# Mutations in a minibinder against RaaS

The target is the HTH-type transcriptional regulatory protein RaaS from Actinomycetota.

Target sequence: MRSADLTAHARIREAAIEQFGRHGFGVGLRAIAEAAGVSAALVIHHFGSKEGLRKACDDFVAEEIRSSKAAALKSNDPTTWLAQMAEIESYAPLMAYLVRSMQSGGELAKMLWQKMIDNAEEYLDEGVRAGTVKPSRDPRARARFLAITGGGGFLLYLQMHENPTDLRAALRDYAHDMVLPSLEVYTEGLLADRAMYEAFLAEAQQGEAHVG

Starting binder sequence: MFSEKASPEDRRLYRYLSLQIFAILIKARNGNADDEDVEELRRLFKEMREKLGEDAVDEVYLFIFWIFFF

This is the structural model for those sequences.
């Protein structure tokens, strides 16, 4: 592969992320090619199809988000966090794309949701090992619950927001509104006592009893 | 973003306060924050809000939410 082909491949992918994130998946390959400064034929050469291009965008965005969060979560140097916060505007096209991809349905959206659940289980397990998160009776089920209610909650919030196309404002407002209630519920719990939990737990255990 | 619109003086204060906040939050993530750290965190957010406004605080909240809840 020539060096120019590698550069064109990246330019097309980056233009696609921006175009799909801004306008949705109805955007045609000709518009993407124009934005990348290449022919539509070259887009097909590199990615095969619109679906192939979309898969490449999904993989790239998911990895960029993962690696950025991993770097921040591993660092004990607050200047790393400051640098990440200063660059949050450069992530806006990636976030817009991510939201569109997760909302799109179908196999790619299911794969992306599954990756978010896997990520949640991983960082919750790290928290348990560090003593900052309580152990779970079912770590996978807890991770799925938190990822779907948190991520799903944001997607609904975005759809109800006065400016649904302004992802940055929606995220800022969501964080402003939700950080304290989330901490309250996750730290203090919601129900006044354990009676309902114990009853359902006992019922589930009776249903699983058997001669094995 | 607040930092892009801020005066040079306000930008320097924003960076300084943000670094102090992040240092405490990293301690908390690592299980090492104590009651004095919590009191200092409260003071730092109060100072940021009073001197730089709600937009500055909201951007820190957005970043923290992004790291820990997304």
């Amino acid at each position: 592969m020539r060096s120019a082909d590698l550069t064109a491949h990246a330019r097309i992918r980056e233009a696609a992320i921006e175009q799909f994130g801004r306008h949705g998946f109805g955007v045609g390959l000709r518009a993407i090619a124009e934005a990348a400064g290449v022919s539509a034929a070259l887009v097909i050469h590199h990615f095969g199809s619109k679906e192939g291009l979309r898969k490449a965008c999904d993989d790239f965005v998911a990895e960029e988000i993962r690696s950025s969060k991993a770097a921040a979560l591993k660092s004990n140097d607050p200047t790393t966090w400051l640098a990440q916060m200063a660059e949050i505007e450069s992530y806006a096209p990636l976030m817009a794309y991510l939201v569109r991809s997760m909302q799109s349905g179908g196999e790619l959206a299911k794969m992306l949701w599954q990756k978010m659940i896997d990520n949640a289980e991983e960082y919750l397990d790290e928290g348990v090992r560090a003593g900052t998160v309580k152990p779970s009776r079912d770590p996978r089920a807890r991770a799925r619950f938190l990822a779907i209610t948190g991520g799903g909650g944001f997607l609904l919030y975005l759809q109800m927001h006065e400016n649904p196309t302004d992802l940055r404002a929606a995220l800022r407002d969501y964080a402003h509104d939700m950080v304290l209630p989330s901490l309250e519920v996750y730290t203090e719990g919601l129900l006044a006592d354990r009676a309902m939990y114990e009853a359902f737990l006992a019922e589930a255990q009776q249903g699983e009893a058997h001669v094995g | 973003m607040f930092s892009e619109k801020a005066s040079p003086e306000d930008r320097r204060l924003y960076r300084y306060l943000s670094l102090q906040i992040f240092a405490i939050l990293i301690k908390a993530r690592n299980g090492n924050a104590d009651d004095e750290d919590v009191e200092e965190l409260r003071r730092l957010f109060k100072e940021m809000r009073e001197k730089l406004g709600e937009d500055a605080v909201d951007e820190v909240y957005l970043f923290i939410f992004w790291i820990f809840f997304f």

Every structure and binding outcome described here is computed, not measured by experiment.

## Round 1: Asp58Trp

Asp58Trp leaves predicted affinity about level with the starting design, which remains the reference, meaning the best design so far. On binder helix 3, Asp58 lies against target Arg172 and hydrogen-bonds to target His176. Tryptophan only rests against His176, trading a polar interaction for ring contact with no net benefit.

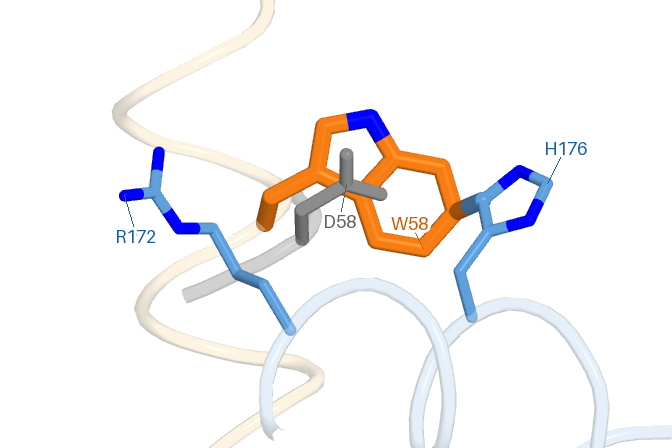
Asp58Trp beside target Arg172 and His176, with the old side chain gray, the new one orange and target residues blue. These views use one predicted model apiece and draw its polar contacts as dashes; only those that persist from model to model count as bonds in the text.

## Round 2: Phe63Tyr

With Phe63Tyr, predicted affinity rises, and the variant becomes the reference. The original ring, on helix 3, sits against target Trp81, Gln84 and Met85. Tyrosine keeps these neighbors, reaches target Ile88 and hydrogen-bonds to Gln84. The gain probably comes from a hydroxyl that finds a polar partner while the ring preserves its hydrophobic fit.

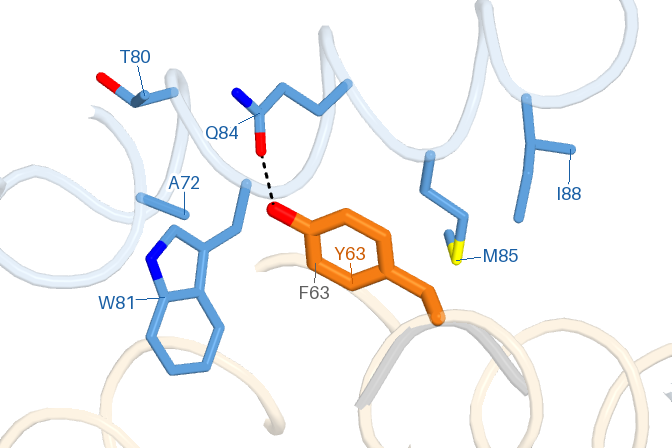
Phe63Tyr with target Trp81, Gln84, Met85 and Ile88.

## Round 3: Ser18Val

Predicted affinity is essentially unchanged by Ser18Val, which is not kept. Ser18, on binder helix 1, only grazes target Leu82 and Met85, whereas valine settles against both. Binder Ile67 meanwhile loses contact with target Trp81, which may offset the added packing.

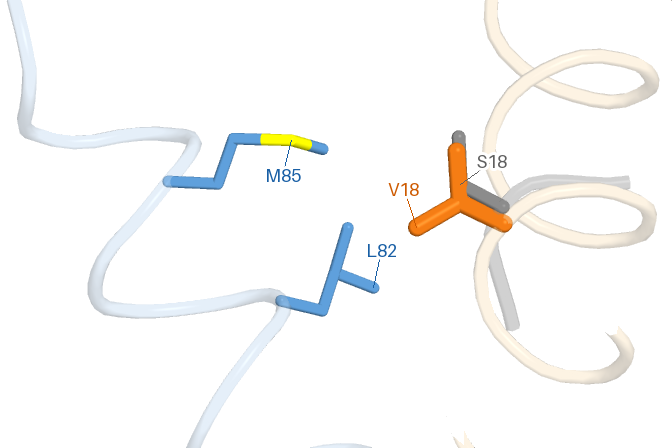
Ser18Val beside target Leu82 and Met85.

## Round 4: Leu25Phe

Leu25Phe gives lower predicted affinity, so the reference stands. Both side chains at this helix 1 position lean on target Trp81, and binder Phe70 even gains a backbone hydrogen bond with target Lys69. The contacts do not explain the decline, though a rigid ring may fit here less comfortably than leucine.

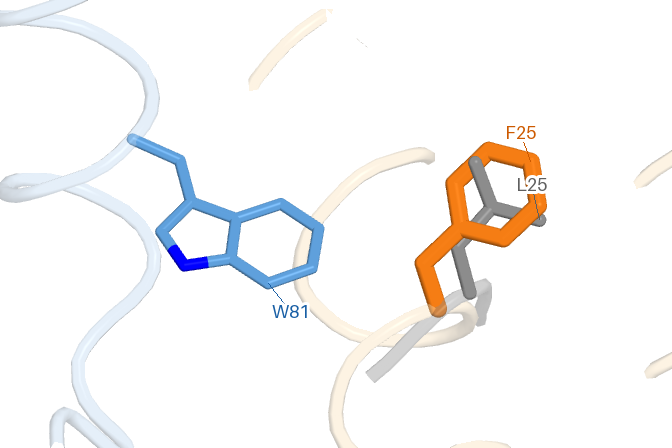
Leu25Phe beside target Trp81.

## Round 5: Leu19Pro + Arg29Lys + Ile67Lys

With Leu19Pro + Arg29Lys + Ile67Lys, predicted affinity falls steeply, and the set is discarded. In the reference, binder Leu19 covers target Pro78, Thr79 and Leu82, while binder Ile67 meets target Ala72, Leu73 and Trp81. Binder Arg29 hydrogen-bonds to target Asn76 and the nearby backbone.

The variant cannot be placed reliably, so its contacts are unknown. Proline could distort helix 1, Lys29 offers fewer hydrogen-bond donors than arginine, and Lys67 brings charge to a nonpolar patch. Their effects cannot be separated.

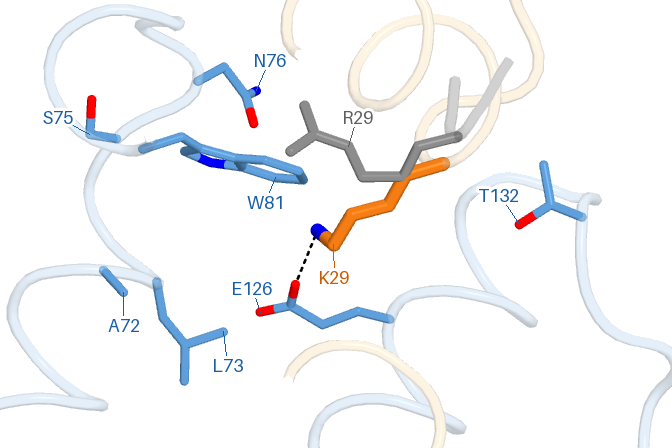
Arg29Lys with target Ala72, Leu73, Ser75 and Asn76.

## Round 6: Ser18Glu

Ser18Glu makes predicted affinity far lower and is dropped. Glutamate reaches target Leu82, but binder Tyr14 and Val60 both lose contact with target Met85. Since serine and valine are tolerated, the likely problem is a longer, charged side chain beside this hydrophobic surface. Binder Glu4 also comes near target Glu89, a possible source of repulsion.

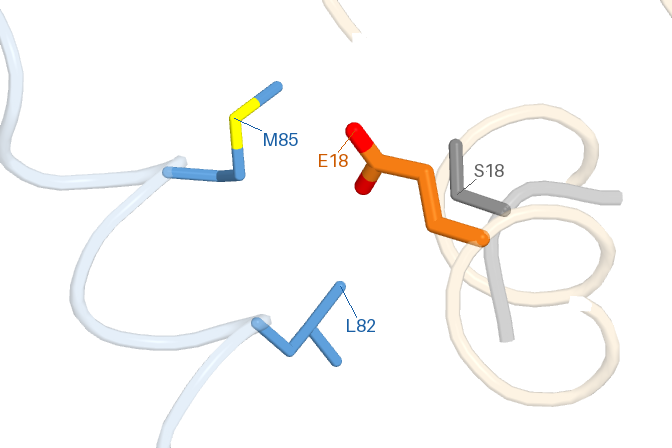
Ser18Glu beside target Leu82 and Met85.

## Round 7: Glu54Gln + Glu59Tyr + Trp66Phe

Glu54Gln + Glu59Tyr + Trp66Phe yields higher predicted affinity, and all three helix 3 mutations enter the reference. Position 54 only skims target His176 before and after. Glu59 forms a salt bridge with target Arg168, whereas tyrosine lies against target Ile88 and Glu89 and hydrogen-bonds to the latter.

Binder Phe66 keeps tryptophan's contact with target Ile65, gives up Tyr91 and Met95, and makes a backbone hydrogen bond with Lys69. Elsewhere, binder Tyr61 gains contact with target Val179, and binder Ile67 exchanges its packing on target Trp81 for a backbone hydrogen bond with Lys69. Either new ring could contribute, but no mutation can be credited alone.

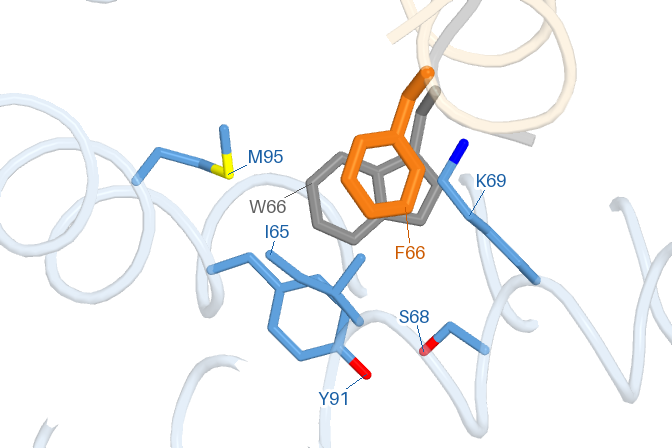
Trp66Phe with target Ile65, Lys69, Tyr91 and Met95.

## Round 8: Ser18Phe + Tyr63Val + Phe70Tyr

For Ser18Phe + Tyr63Val + Phe70Tyr, predicted affinity is much lower, and the reference is retained. No dependable model of the complex emerges. Valine lacks the ring and hydroxyl with which binder Tyr63 engages target Trp81, Gln84 and Met85. Phenylalanine may also crowd position 18, and Tyr70 adds a hydroxyl where the binder's last residue meets nonpolar target Met95 and Phe154. Any of these could be responsible.

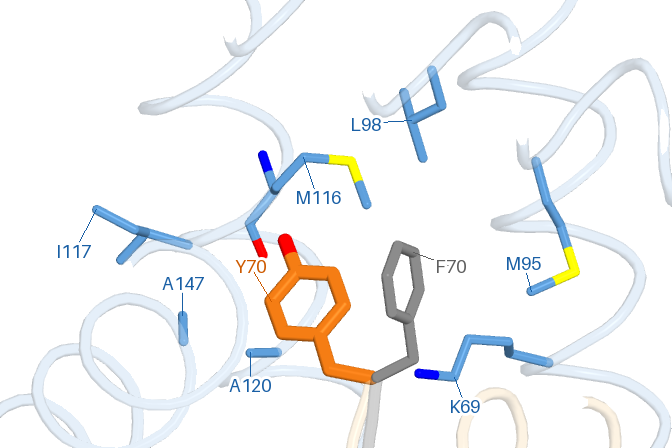
Phe70Tyr with target Lys69, Met95, Leu98 and Met116.

## Round 9: Met1Leu

Met1Leu holds predicted affinity roughly steady and is not adopted. The binder's first residue moves its contact from target Arg168 to Glu89. Both are charged, so this loop position probably offers little hydrophobic burial to either side chain.

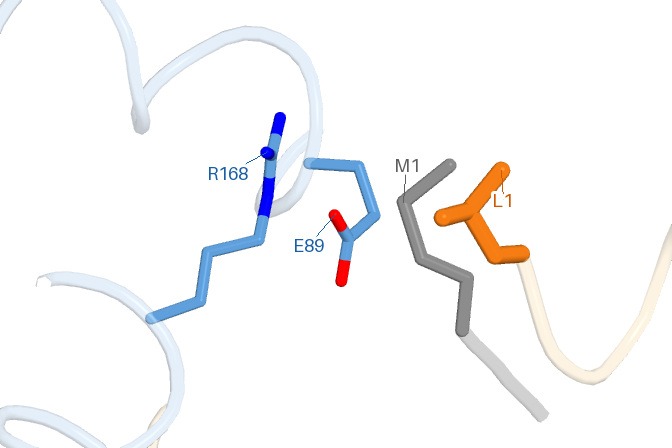
Met1Leu with target Glu89 and Arg168.

## Round 10: Phe22Tyr + Leu62Tyr + Tyr63Phe

Under Phe22Tyr + Leu62Tyr + Tyr63Phe, predicted affinity falls sharply, and none is carried forward. On helix 1, Tyr22 retains target Pro78, Trp81 and Leu82 but loses Met85. On helix 3, Tyr62 retains target Ile88 and Leu171 but loses Ala175, and Phe63 cannot hydrogen-bond to target Gln84. Binder Arg29 and Tyr59 also lose hydrogen bonds to target Leu73 and Glu89, respectively.

Undoing round 2 plausibly explains part of the loss, and hydroxyls in the largely nonpolar sites at 22 and 62 may add to it.

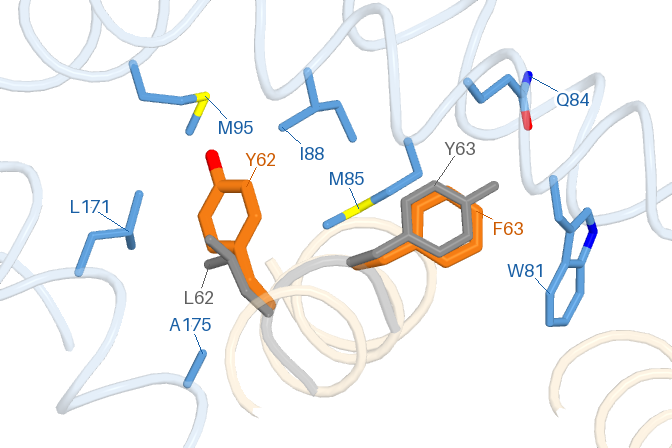
Tyr63Phe and Leu62Tyr with target Trp81, Gln84, Ile88, Leu171 and Ala175.

## Round 11: Asn30Gln + Asp58Glu + Phe69Asn

Asn30Gln + Asp58Glu + Phe69Asn lowers predicted affinity and is set aside. Binder Gln30 preserves the hydrogen bond to target Asn76, and binder Glu58 gains a salt bridge with target Arg172. Binder Phe69 covers target Ser182, Leu183 and Tyr186, a patch that asparagine abandons while forming a backbone hydrogen bond with target Lys69. Lost aromatic packing may outweigh the polar gains, although neighboring contacts also shift and the cause is not isolated.

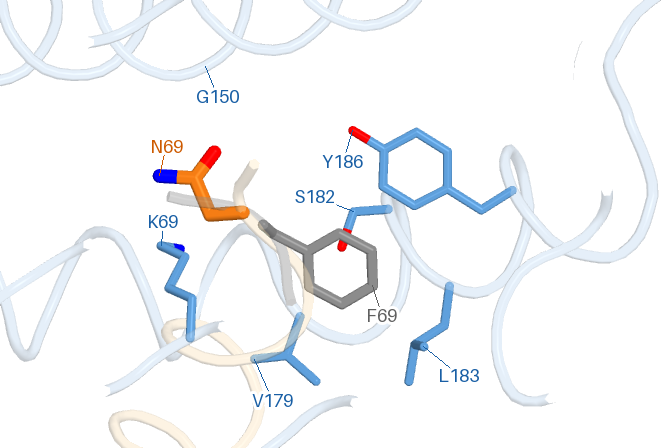
Phe69Asn with target Lys69, Ser182, Leu183 and Tyr186.

## Round 12: Arg29Leu

After Arg29Leu, predicted affinity is about the same, and the reference keeps arginine. This helix 1 residue hydrogen-bonds to target Asn76 and the backbone of Ala72, Leu73 and Ser75, and touches Thr132. Leucine forfeits those bonds, keeps Thr132 and adds target Trp81. Nonpolar contact apparently compensates, perhaps because hydrogen bonds that compete with water bring little net gain.

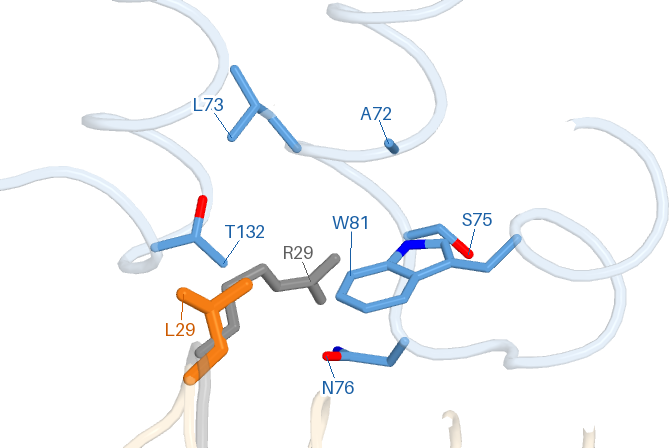
Arg29Leu with target Ala72, Leu73, Ser75, Asn76, Trp81 and Thr132.

## Round 13: Phe65Trp

With Phe65Trp, predicted affinity is higher, and the mutation joins the reference. On helix 3, phenylalanine contacts target Tyr174, Ala175, Met178 and Val179. Tryptophan keeps Tyr174 and Ala175 but exchanges the others for Phe154 and Leu171, suggesting that the larger ring fills this hydrophobic region more fully. Nearby, binder Tyr61 gains target Ala175 and binder Phe66 gains target Ser68, while binder Phe70 relinquishes Phe154.

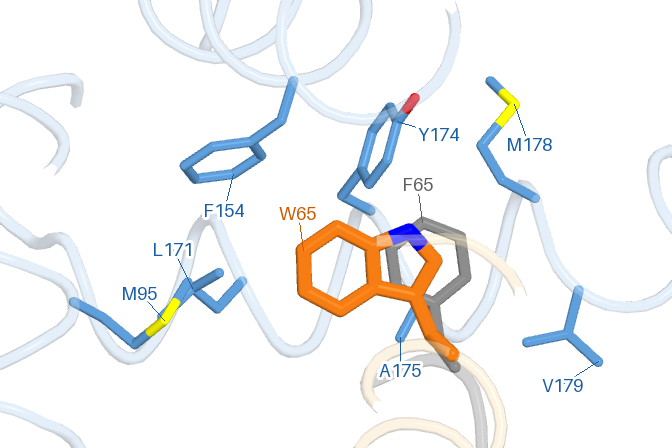
Phe65Trp with target Phe154, Leu171, Tyr174 and Ala175.

## Round 14: Phe66Gln

Phe66Gln sends predicted affinity far lower and is not retained. Phenylalanine lies against target Ile65, Ser68 and Lys69, with a backbone hydrogen bond to Lys69. Glutamine loses all of these and touches target Ile88 instead. Both tryptophan and phenylalanine reach Ile65 from here, so the site seems to favor an aromatic ring over a flexible amide.

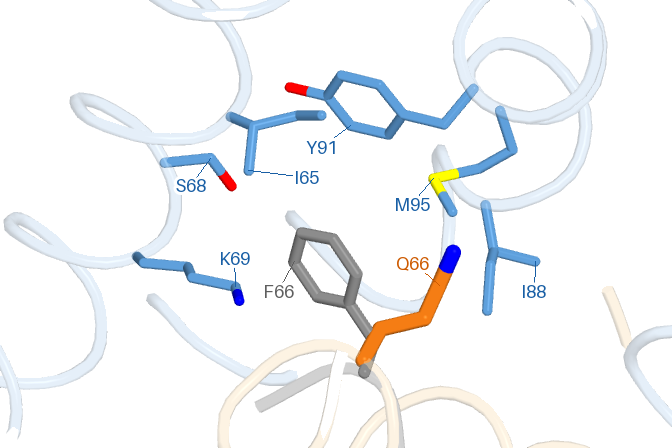
Phe66Gln with target Ile65, Ser68, Lys69 and Ile88.

## Round 15: Phe70Trp

When Phe70Trp is introduced, predicted affinity falls, leaving the reference unchanged. Tryptophan keeps the contacts with target Lys69, Met95 and Leu98, and adds target Gly151, Phe154 and a backbone hydrogen bond with Tyr123. Binder Tyr59 loses its packing against target Glu89. These changes do not clearly explain the result, which shows that a residue can touch more of the target without improving the design.

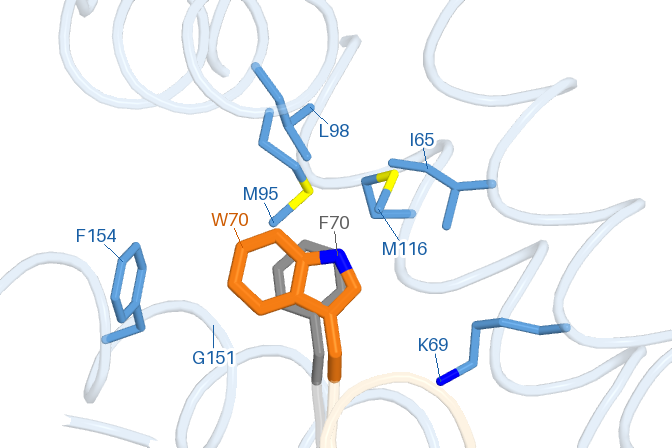
Phe70Trp with target Lys69, Met95, Leu98, Gly151 and Phe154.

## Round 16: Ile26Asn

Ile26Asn brings a large fall in predicted affinity and is discarded. From helix 1, isoleucine nestles against target Asn76, Pro78 and Trp81. Asparagine loses Pro78, as does binder Ala23, and binder Arg29 no longer hydrogen-bonds to Asn76. The branched hydrophobic side chain probably seats this whole stretch of helix.

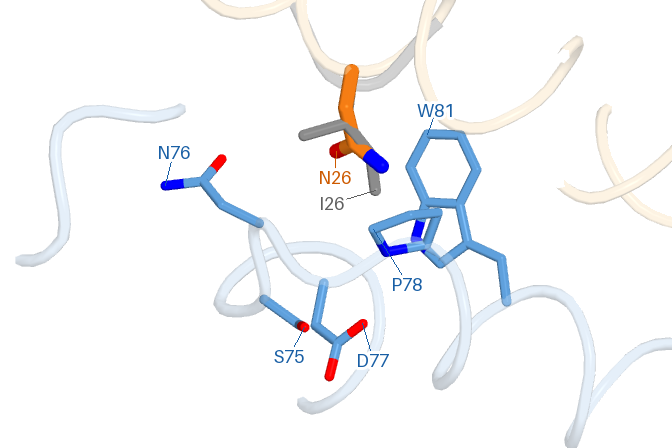
Ile26Asn with target Asn76, Pro78 and Trp81.

## Round 17: Tyr59Phe + Leu62Phe + Ile64Arg

With Tyr59Phe + Leu62Phe + Ile64Arg, predicted affinity is far lower, and the reference stays. The variant has no trustworthy binding orientation, so any explanation rests on the old contacts. Phe59 lacks the hydroxyl for bonding to target Glu89, Phe62 may crowd target Ile88, Leu171 and Ala175, and Arg64 puts a charge where isoleucine meets target Trp81. Their individual shares are unknown.

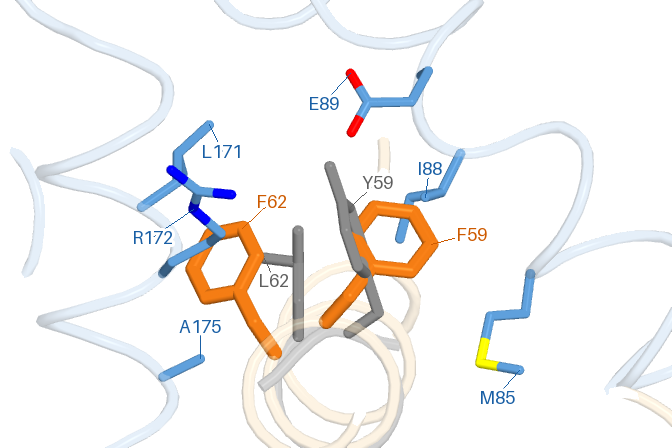
Leu62Phe and Tyr59Phe overlaid on the reference pose, with target Ile88, Glu89, Leu171 and Ala175.

## Glu54Gln + Glu59Tyr + Phe63Tyr + Phe65Trp + Trp66Phe

The best design overall is the reference from round 13, which also carries the mutations of rounds 2 and 7. Its predicted affinity is far higher than that of the starting design, and its interface is modeled with confidence.

Final binder sequence: MFSEKASPEDRRLYRYLSLQIFAILIKARNGNADDEDVEELRRLFKEMREKLGQDAVDYVYLYIWFIFFF

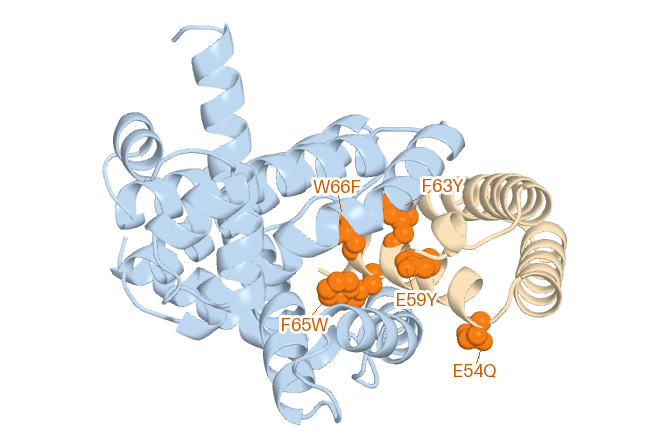
The final complex, with the target pale blue, the binder pale orange and side chains that differ from the start as orange spheres.

## What the predictions favor against RaaS

The predictions favor a broad hydrophobic face formed by binder helices 1 and 3. On helix 1, Leu19, Phe22, Leu25 and Ile26 cover the target patch around Pro78, Trp81, Leu82 and Met85. Single mutations support isoleucine over asparagine at 26, leucine over phenylalanine at 25, and a small, uncharged residue at 18. Position 29 accepts either arginine or leucine.

On helix 3, the clearest predicted gains come from Tyr63, which hydrogen-bonds to target Gln84, and Trp65, which reaches target Phe154 and Leu171. An aromatic ring is favored at binder position 66, and phenylalanine over tryptophan at the terminal position 70. Binder Tyr59, Leu62, Ile64 and Phe69 also appear suitable, though their evidence comes only from combined mutations.

The predictions argue against replacing hydrophobic anchors with polar side chains, bringing charge beside target Leu82 and Met85, and enlarging a residue merely to add contact.